Researcher: How does the starting antibody Fv sit on its target, a CBS domain-containing protein from Eubacteriales?

The starting design is VH: EVQLVESGGGLVQPGGSLRLSCAASGYTDSLLSMNWVRQAPGKGLEWMGWISSEVNIIIYADSVKGRFTFSLDTSKSTAYLQMNSLRAEDTAVYYCARRGLIFSFAYWGQGTLVTVSS VL: DIQMTQSPSSLSASVGDRVTITCKASQNIGNYLAWYQQKPGKAPKALIYSANLLHSGVPYRFSGSGSGTDFTLTISSLQPEDFATYYCQQVGPYTGTFGQGTKVEIK

The target sequence is MEVWHLMSPGAVTVGPEESVARAARLMERHGVGALPVCDREGRVKGILTDRDVAVRCVALGESPEETAVGQIMSRHVLTIPPGADARQAAQFMAQGQVRRLPVVEDGVLQGVISLGDVARCQACHLETLRALEEICREGAPGEG

In silico complex, binder last:
Amino acid sequence: MEVWHLMSPGAVTVGPEESVARAARLMERHGVGALPVCDREGRVKGILTDRDVAVRCVALGESPEETAVGQIMSRHVLTIPPGADARQAAQFMAQGQVRRLPVVEDGVLQGVISLGDVARCQACHLETLRALEEICREGAPGEG
Amino acid sequence: EVQLVESGGGLVQPGGSLRLSCAASGYTDSLLSMNWVRQAPGKGLEWMGWISSEVNIIIYADSVKGRFTFSLDTSKSTAYLQMNSLRAEDTAVYYCARRGLIFSFAYWGQGTLVTVSS
Amino acid sequence: DIQMTQSPSSLSASVGDRVTITCKASQNIGNYLAWYQQKPGKAPKALIYSANLLHSGVPYRFSGSGSGTDFTLTISSLQPEDFATYYCQQVGPYTGTFGQGTKVEIK
Repeated sequence: MEVWHLMSPGAVTVGPEESVARAARLMERHGVGALPVCDREGRVKGILTDRDVAVRCVALGESPEETAVGQIMSRHVLTIPPGADARQAAQFMAQGQVRRLPVVEDGVLQGVISLGDVARCQACHLETLRALEEICREGAPGEG
Repeated sequence: EVQLVESGGGLVQPGGSLRLSCAASGYTDSLLSMNWVRQAPGKGLEWMGWISSEVNIIIYADSVKGRFTFSLDTSKSTAYLQMNSLRAEDTAVYYCARRGLIFSFAYWGQGTLVTVSS
Repeated sequence: DIQMTQSPSSLSASVGDRVTITCKASQNIGNYLAWYQQKPGKAPKALIYSANLLHSGVPYRFSGSGSGTDFTLTISSLQPEDFATYYCQQVGPYTGTFGQGTKVEIK
């Protein structure tokens, strides 16, 4: 099953110029631990996680209202194309220790696929289990 | 900003060949894919197909399969459309287009006219 | 193959009118539907993606609705610059089929 069949199209994103406070409110409202950071044309510039907010803004005493997402986001973003196999998405989540991947074609965000999305595909259960094991492994990064 | 410029259109006789180019600029990454769309005079838009080097897939619409070939030169940020065995019904403005959000065609060239006539 | 059927093929309207254009897919396409505006001699301009979301810079008088097989583009109050031909399109990684178009003309 291909990624684009399982992904959430038109996913919630944030711009690099927007405040960290707004990004945190979006994470809370939508129940997500990570937001793709995109420009106005949908080009992926990075990813912001709840861990980034905690470690790179709050822990340093910076104001979330005064700090731009682009100042603290991760610029190296693990992504997957929409035509890829969903099992490959689980494998990328395991490798990157993340629960969500931006689905990107030619630099432009097409959606977001989560480990939960992949789990709906019964043929992907082994890869889903392996990804969960890697994400939960000792010392894993925060939720992606 | 993203820009697409088609070139290579002109007058050609039936049975002839022509190569169109689509030069892309304004991206920070290599050109990985392109759609081709044509529009006969006074008619609607016809999607001709798509090429992607990212997933190594080429899709041709049935109307052009076997006669037309898509290619990409990523070092020049240019897509090519090779047209062979041209027919009068291939007379159209030819556009290249790239996908934006949720596969919509957000970026279009201005088009190049191909006229197939004796 | 999926067929995309627009109606009407043309319509006449006055500035300020509410204009509605429909698009029907021959199979369920979810929300993978885009709308375009094209003026004579110009390339198409993207208006709507994912059936109901506006592209950046598109006026709020444009809206899209529907899912599955039946879709609608609405212009809430037609402006002089909105006289054009409108196309729906089935989108996806391996497709790009356009409807036949709907020409909106000045009454």

Modeller: Every structure and binding effect described here is predicted by computation, not measured. Numbering runs sequentially along each chain.

CDR-H3 lies at the centre. VH G100, I102 and F103 make backbone hydrogen bonds to Q110 on a target strand, while VH R98 and R99 form salt bridges with target D106 and E105, respectively. In CDR-H1, VH S33 and the backbone of VH L32 also hydrogen-bond to D106. VL Y32 and P93 rest against target W4, in a helix.

Researcher: What does the first round, VH E54→N in CDR-H2, do?

Modeller: It underperforms the starting design in silico by a wide margin. The glutamate only grazes target V104, E105 and D106, yet with the shorter, neutral asparagine the Fv cannot be placed reliably. Such faint contacts do not explain so large a loss. The starting design remains the running best.

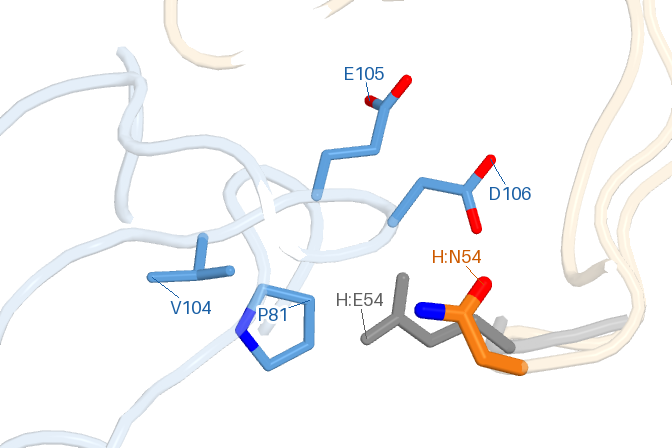
VH E54→N laid onto the earlier pose, with the old side chain gray, the new one orange, and target P81, V104, E105 and D106 blue. In every panel, a dashed line is a polar contact in that particular model; the description keeps to bonds found in a majority of the models.

Researcher: And the pair VH S33→K/VL P93→F?

Modeller: That pair heavily underperforms and is dropped. The serine bonds to target D106 and the CDR-L3 proline lies against target W4, whereas the variant has no dependable pose. Both replacements are larger and may crowd the interface, but this round cannot separate their effects.

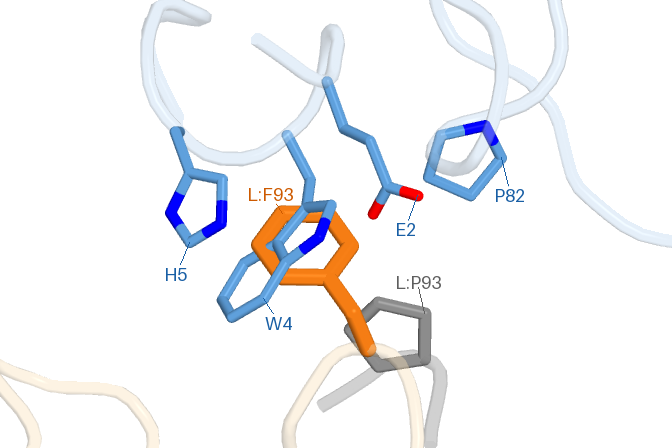
VL P93→F superimposed on the earlier pose, with target E2, W4, H5 and P82.

Researcher: What about VH S33→Y alone?

Modeller: It underperforms severely, so serine stays. Where the small hydroxyl reached target D106, there is now a large aromatic ring, and no convincing complex emerges. Tyrosine also has a hydroxyl, but probably holds it too far out for this space.

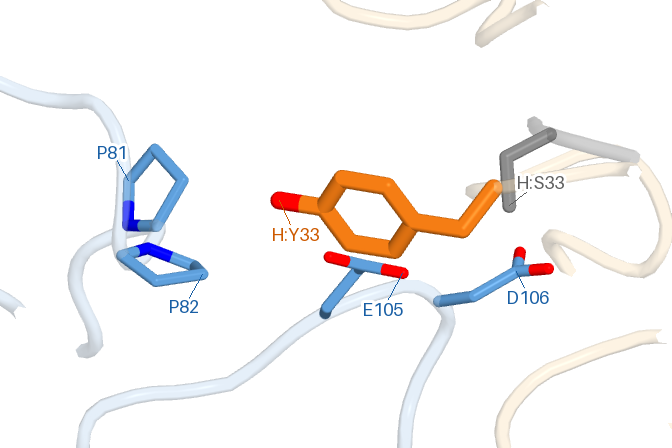
VH S33→Y laid onto the earlier pose, with target P81, P82, E105 and D106.

Researcher: How does VL G92→N fare in CDR-L3?

Modeller: It outperforms the starting design in silico and becomes the running best. Glycine has no lasting contact, while asparagine lies against target W4, plausibly covering more of its broad ring. VL P93 also gains contact with target P82, and VH Y107 a hydrogen bond to target E41, so the benefit may be spread across the interface.

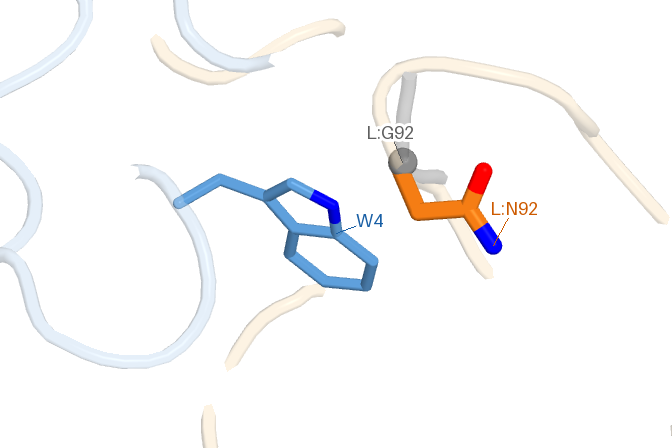
VL G92→N beside target W4.

Researcher: On that background, what comes of VH I102→L in CDR-H3?

Modeller: Leucine outperforms isoleucine and is carried forward. Both touch target P9 and Q110 and make the backbone hydrogen bond to Q110, so the contacts leave the gain unexplained. Moving the side-chain branch one carbon farther from the backbone may let the loop settle more comfortably.

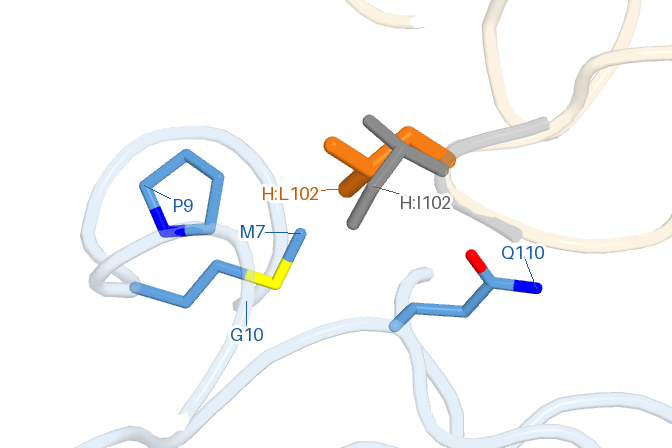
VH I102→L with target M7, P9, G10 and Q110.

Researcher: What happens with VL P93→M?

Modeller: The variant underperforms the running best, and proline is kept. Methionine retains the contacts with target W4 and P82 and adds G83. Meanwhile VH F103 trades packing against target Q110 for W4, and VH R98 gains a hydrogen bond to the target D106 backbone. Proline's rigidity may be worth more to this loop than extra reach.

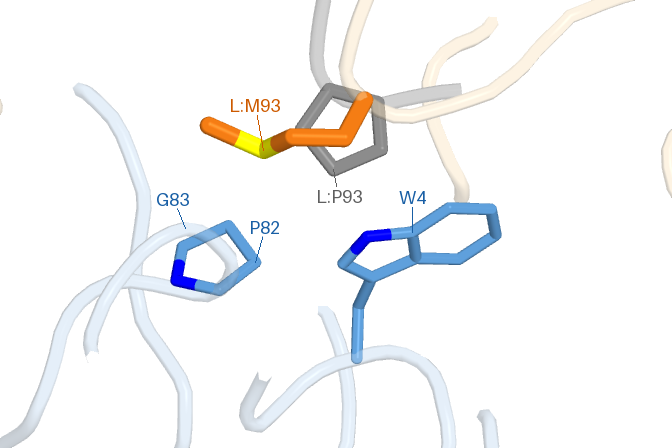
VL P93→M with target W4, P82 and G83.

Researcher: And VH S33→D in CDR-H1?

Modeller: It underperforms by a large margin and is discarded. Serine's hydrogen bond to target D106 gives way to an uncertain pose. Aspartate is fairly small, so charge is the likelier problem: it would put one carboxylate beside another where serine can donate a hydrogen bond.

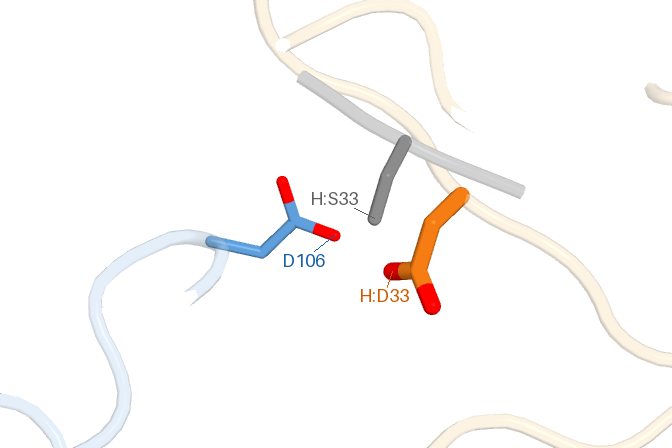
VH S33→D beside target D106.

Researcher: What does VH R99→G do in CDR-H3?

Modeller: Glycine greatly underperforms arginine, which stays. The substitution removes the side chain that pairs with target E105, and the Fv has no well-defined position. Losing a positive charge at this acidic patch is a likely cause, though glycine may also loosen the loop.

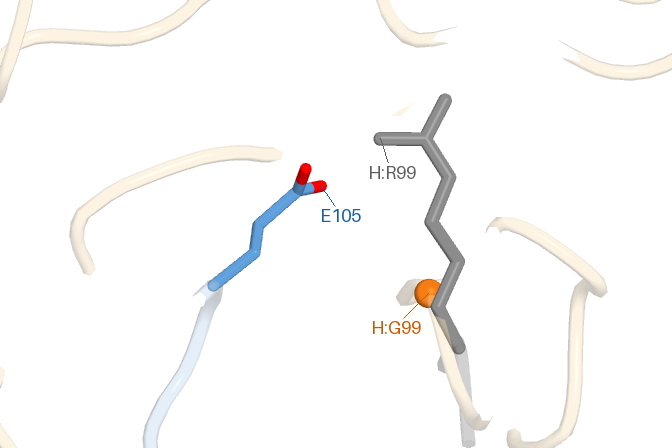
VH R99→G beside target E105.

Researcher: How does VH S33→N compare?

Modeller: It comes out about level in silico, so the running best keeps serine. Asparagine preserves the hydrogen bond to target D106 and nestles against E105 and D106. VH L101 gains contact with target V108 and VL Y94 bonds to the target G83 backbone, but VH L32 loses its backbone bond to D106. The position seems to accept a compact, neutral, polar side chain.

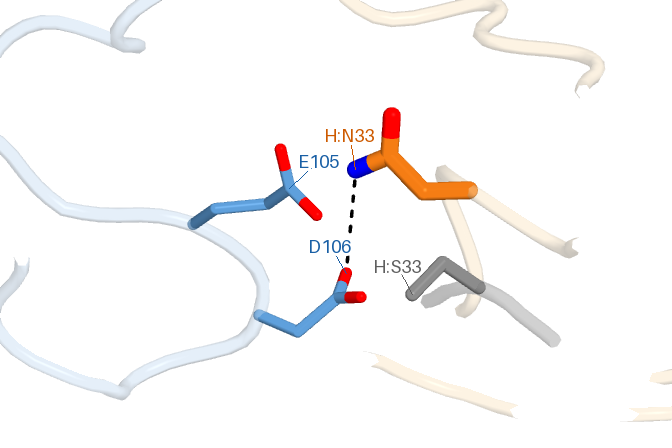
VH S33→N with target E105 and D106.

Researcher: What about VH W50→K in CDR-H2?

Modeller: This substitution underperforms and is not kept. Tryptophan only brushes target E105, whereas lysine forms a salt bridge with it. The new pairing may not repay the cost of shielding a charge from water, or the large ring may be needed to support the neighbouring loops.

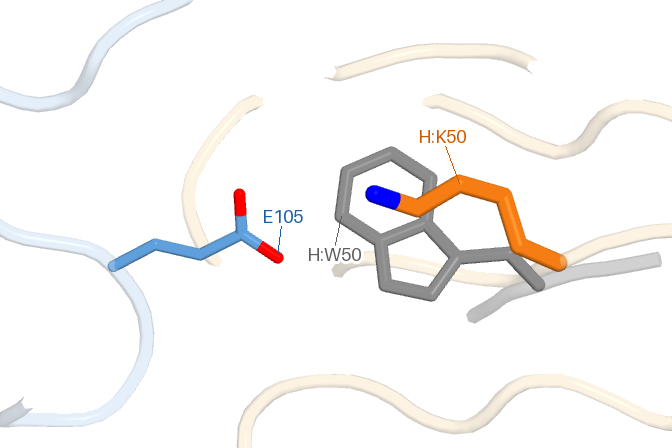
VH W50→K beside target E105.

Researcher: In the same loop, how does VH E54→Y fare?

Modeller: It underperforms sharply, leaving glutamate in place. In the current running best, that glutamate hydrogen-bonds to the backbone of target D106. Tyrosine instead leans on target P81, and VH L32 loses its backbone bond to D106 as well. Ring packing appears a poor exchange for those polar contacts.

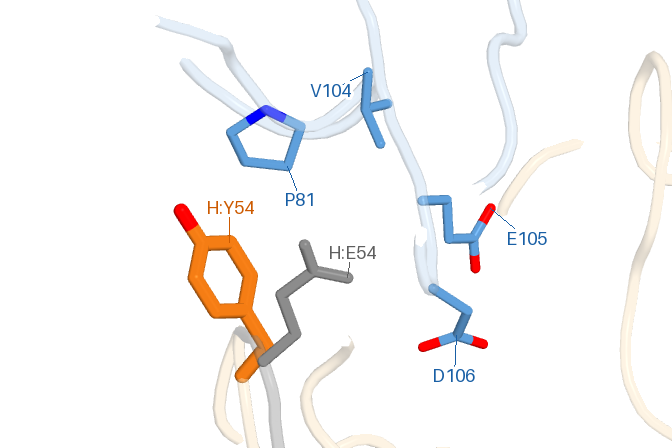
VH E54→Y with target P81, V104, E105 and D106.

Researcher: And VL N52→S in CDR-L2?

Modeller: The result is essentially unchanged, and asparagine is retained. Neither residue keeps a steady hold on the target, which fits a position outside the interface. A salt bridge appears elsewhere, between VH D29 and target R43, with no evident net benefit.

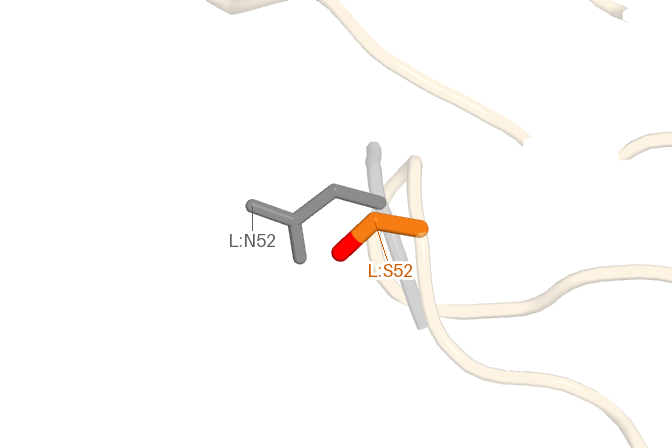
VL N52→S, with no target residue near enough to be drawn.

Researcher: What comes of VH G100→N in CDR-H3?

Modeller: It drastically underperforms and is set aside. Glycine makes a backbone hydrogen bond to target Q110, while the asparagine variant finds no trustworthy pose. The loop may need glycine's small size, or its unusual range of backbone angles, to lie along the target strand.

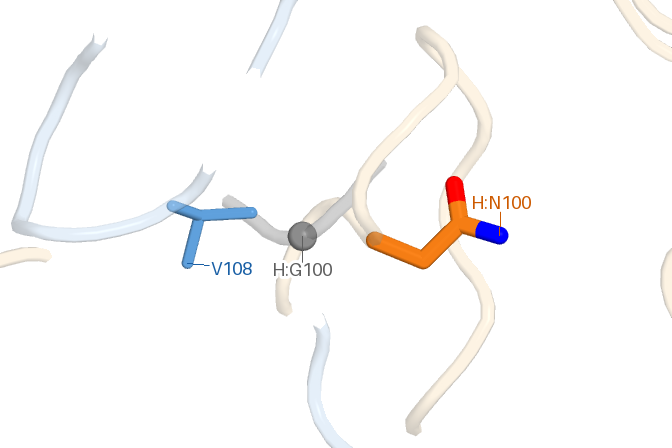
VH G100→N beside target V108.

Researcher: What about VH G100→I?

Modeller: Isoleucine also underperforms by a long way, so glycine stays. Here the backbone bond to target Q110 survives and the side chain adds contact with target V108, so the contacts alone do not account for the loss. With both a polar and a hydrophobic replacement faring poorly, crowding or backbone strain is a reasonable inference.

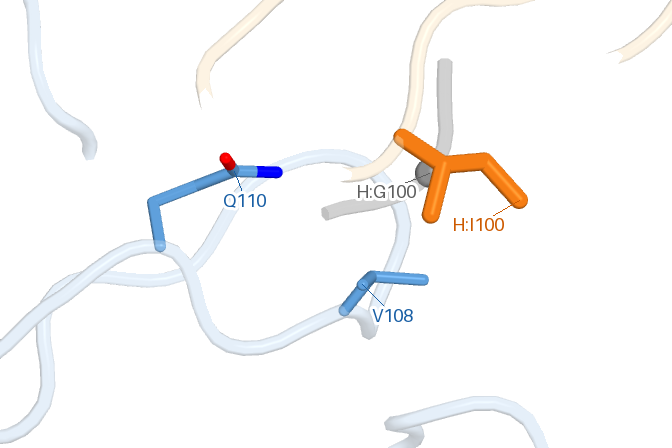
VH G100→I with target V108 and Q110.

Researcher: How does the pair VH M34→A/VL Y94→S do?

Modeller: Together they outperform the running best in silico, and both are carried forward. VH position 34, in CDR-H1, has no persistent target contact with either residue. In CDR-L3, tyrosine packs against and hydrogen-bonds to target E2, whereas serine merely skims target W4. VH S33 also loses its bond to target D106, and VH L102 its packing against target Q110.

These losses do not explain an improvement. Smaller side chains might let the loops settle differently, but neither substitution can be credited alone.

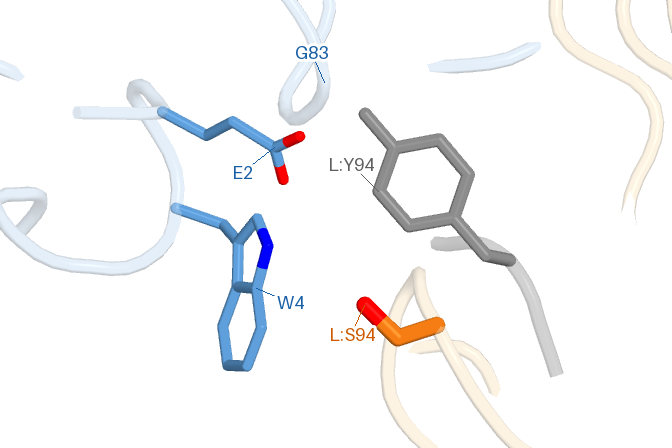
VL Y94→S with target E2, W4 and G83.

Researcher: What does VH E54→N do on this background?

Modeller: It again underperforms heavily and is dropped. Glutamate touches target P81 and bonds to the D106 backbone, and asparagine keeps only the P81 contact. Around target D106, VH S33 regains its hydrogen bond and VH R98 gains packing, while VH L32 loses packing. VH Y107 also adds a bond to target R43. The gains apparently cannot replace glutamate's reach or charge, although its backbone bond was absent in the first round and so cannot be the whole explanation.

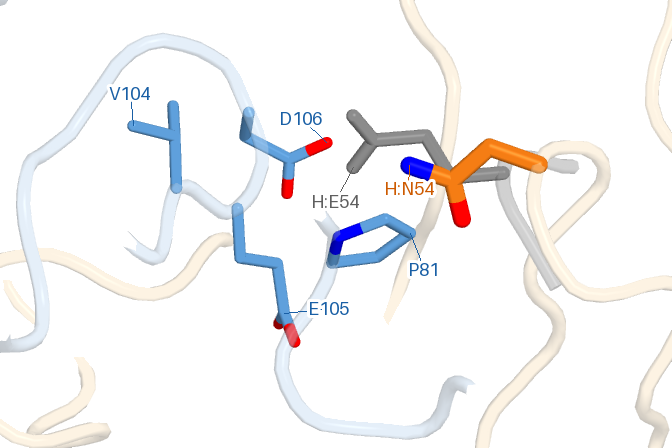
VH E54→N with target P81, V104, E105 and D106.

Researcher: And VH E54→R/VH F103→N?

Modeller: The pair underperforms severely, and the running best stands. No reliable pose remains. Arginine reverses the charge of the CDR-H2 residue that meets target P81 and the D106 backbone. Asparagine removes the CDR-H3 ring that lies against target M7, P82 and Q110. Either change could be damaging, and their shares are unknown.

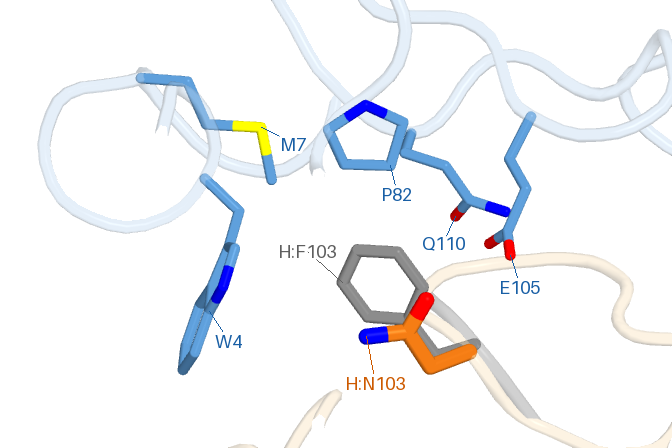
VH F103→N superimposed on the earlier pose, with target W4, M7, P82, E105 and Q110.

Researcher: Which design is best overall?

Modeller: The one carrying VH M34→A/VH I102→L/VL G92→N/VL Y94→S. It far outperforms the starting design in silico, and its interface is predicted with confidence.

Its sequence is VH: EVQLVESGGGLVQPGGSLRLSCAASGYTDSLLSANWVRQAPGKGLEWMGWISSEVNIIIYADSVKGRFTFSLDTSKSTAYLQMNSLRAEDTAVYYCARRGLLFSFAYWGQGTLVTVSS VL: DIQMTQSPSSLSASVGDRVTITCKASQNIGNYLAWYQQKPGKAPKALIYSANLLHSGVPYRFSGSGSGTDFTLTISSLQPEDFATYYCQQVNPSTGTFGQGTKVEIK

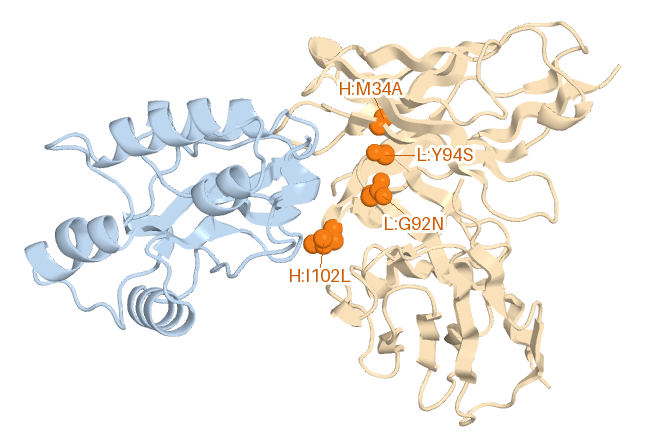
The whole final complex, with the target pale blue, the binder pale orange and the side chains that differ from the start as orange spheres.

Researcher: What does this target want from a binder?

Modeller: The predictions favor a CDR-H3 whose backbone bonds to target Q110, with glycine at VH 100 and leucine over isoleucine at VH 102. Hydrophobic side chains cover the surrounding surface: VH L101 meets target E41, G42 and V108, VH L102 meets P9, and VH F103 meets M7 and P82.

At the target's acidic E105 and D106, they favor keeping VH R98 and R99 as salt-bridge partners, with a small, neutral, polar residue at VH 33. Glutamate is preferred at VH 54, where it can reach the target backbone despite the nearby negative charges. Around target W4, the favored set is VL Y32, N92 and P93. VH A34 and VL S94 are supported only as a pair.

The predictions argue against bulk or negative charge at VH 33, adding a side chain at VH 100, and replacing VH E54 or R99. They also caution against judging a substitution by a new contact alone: VH K50, VH I100 and VL M93 each add one, and each underperforms in silico.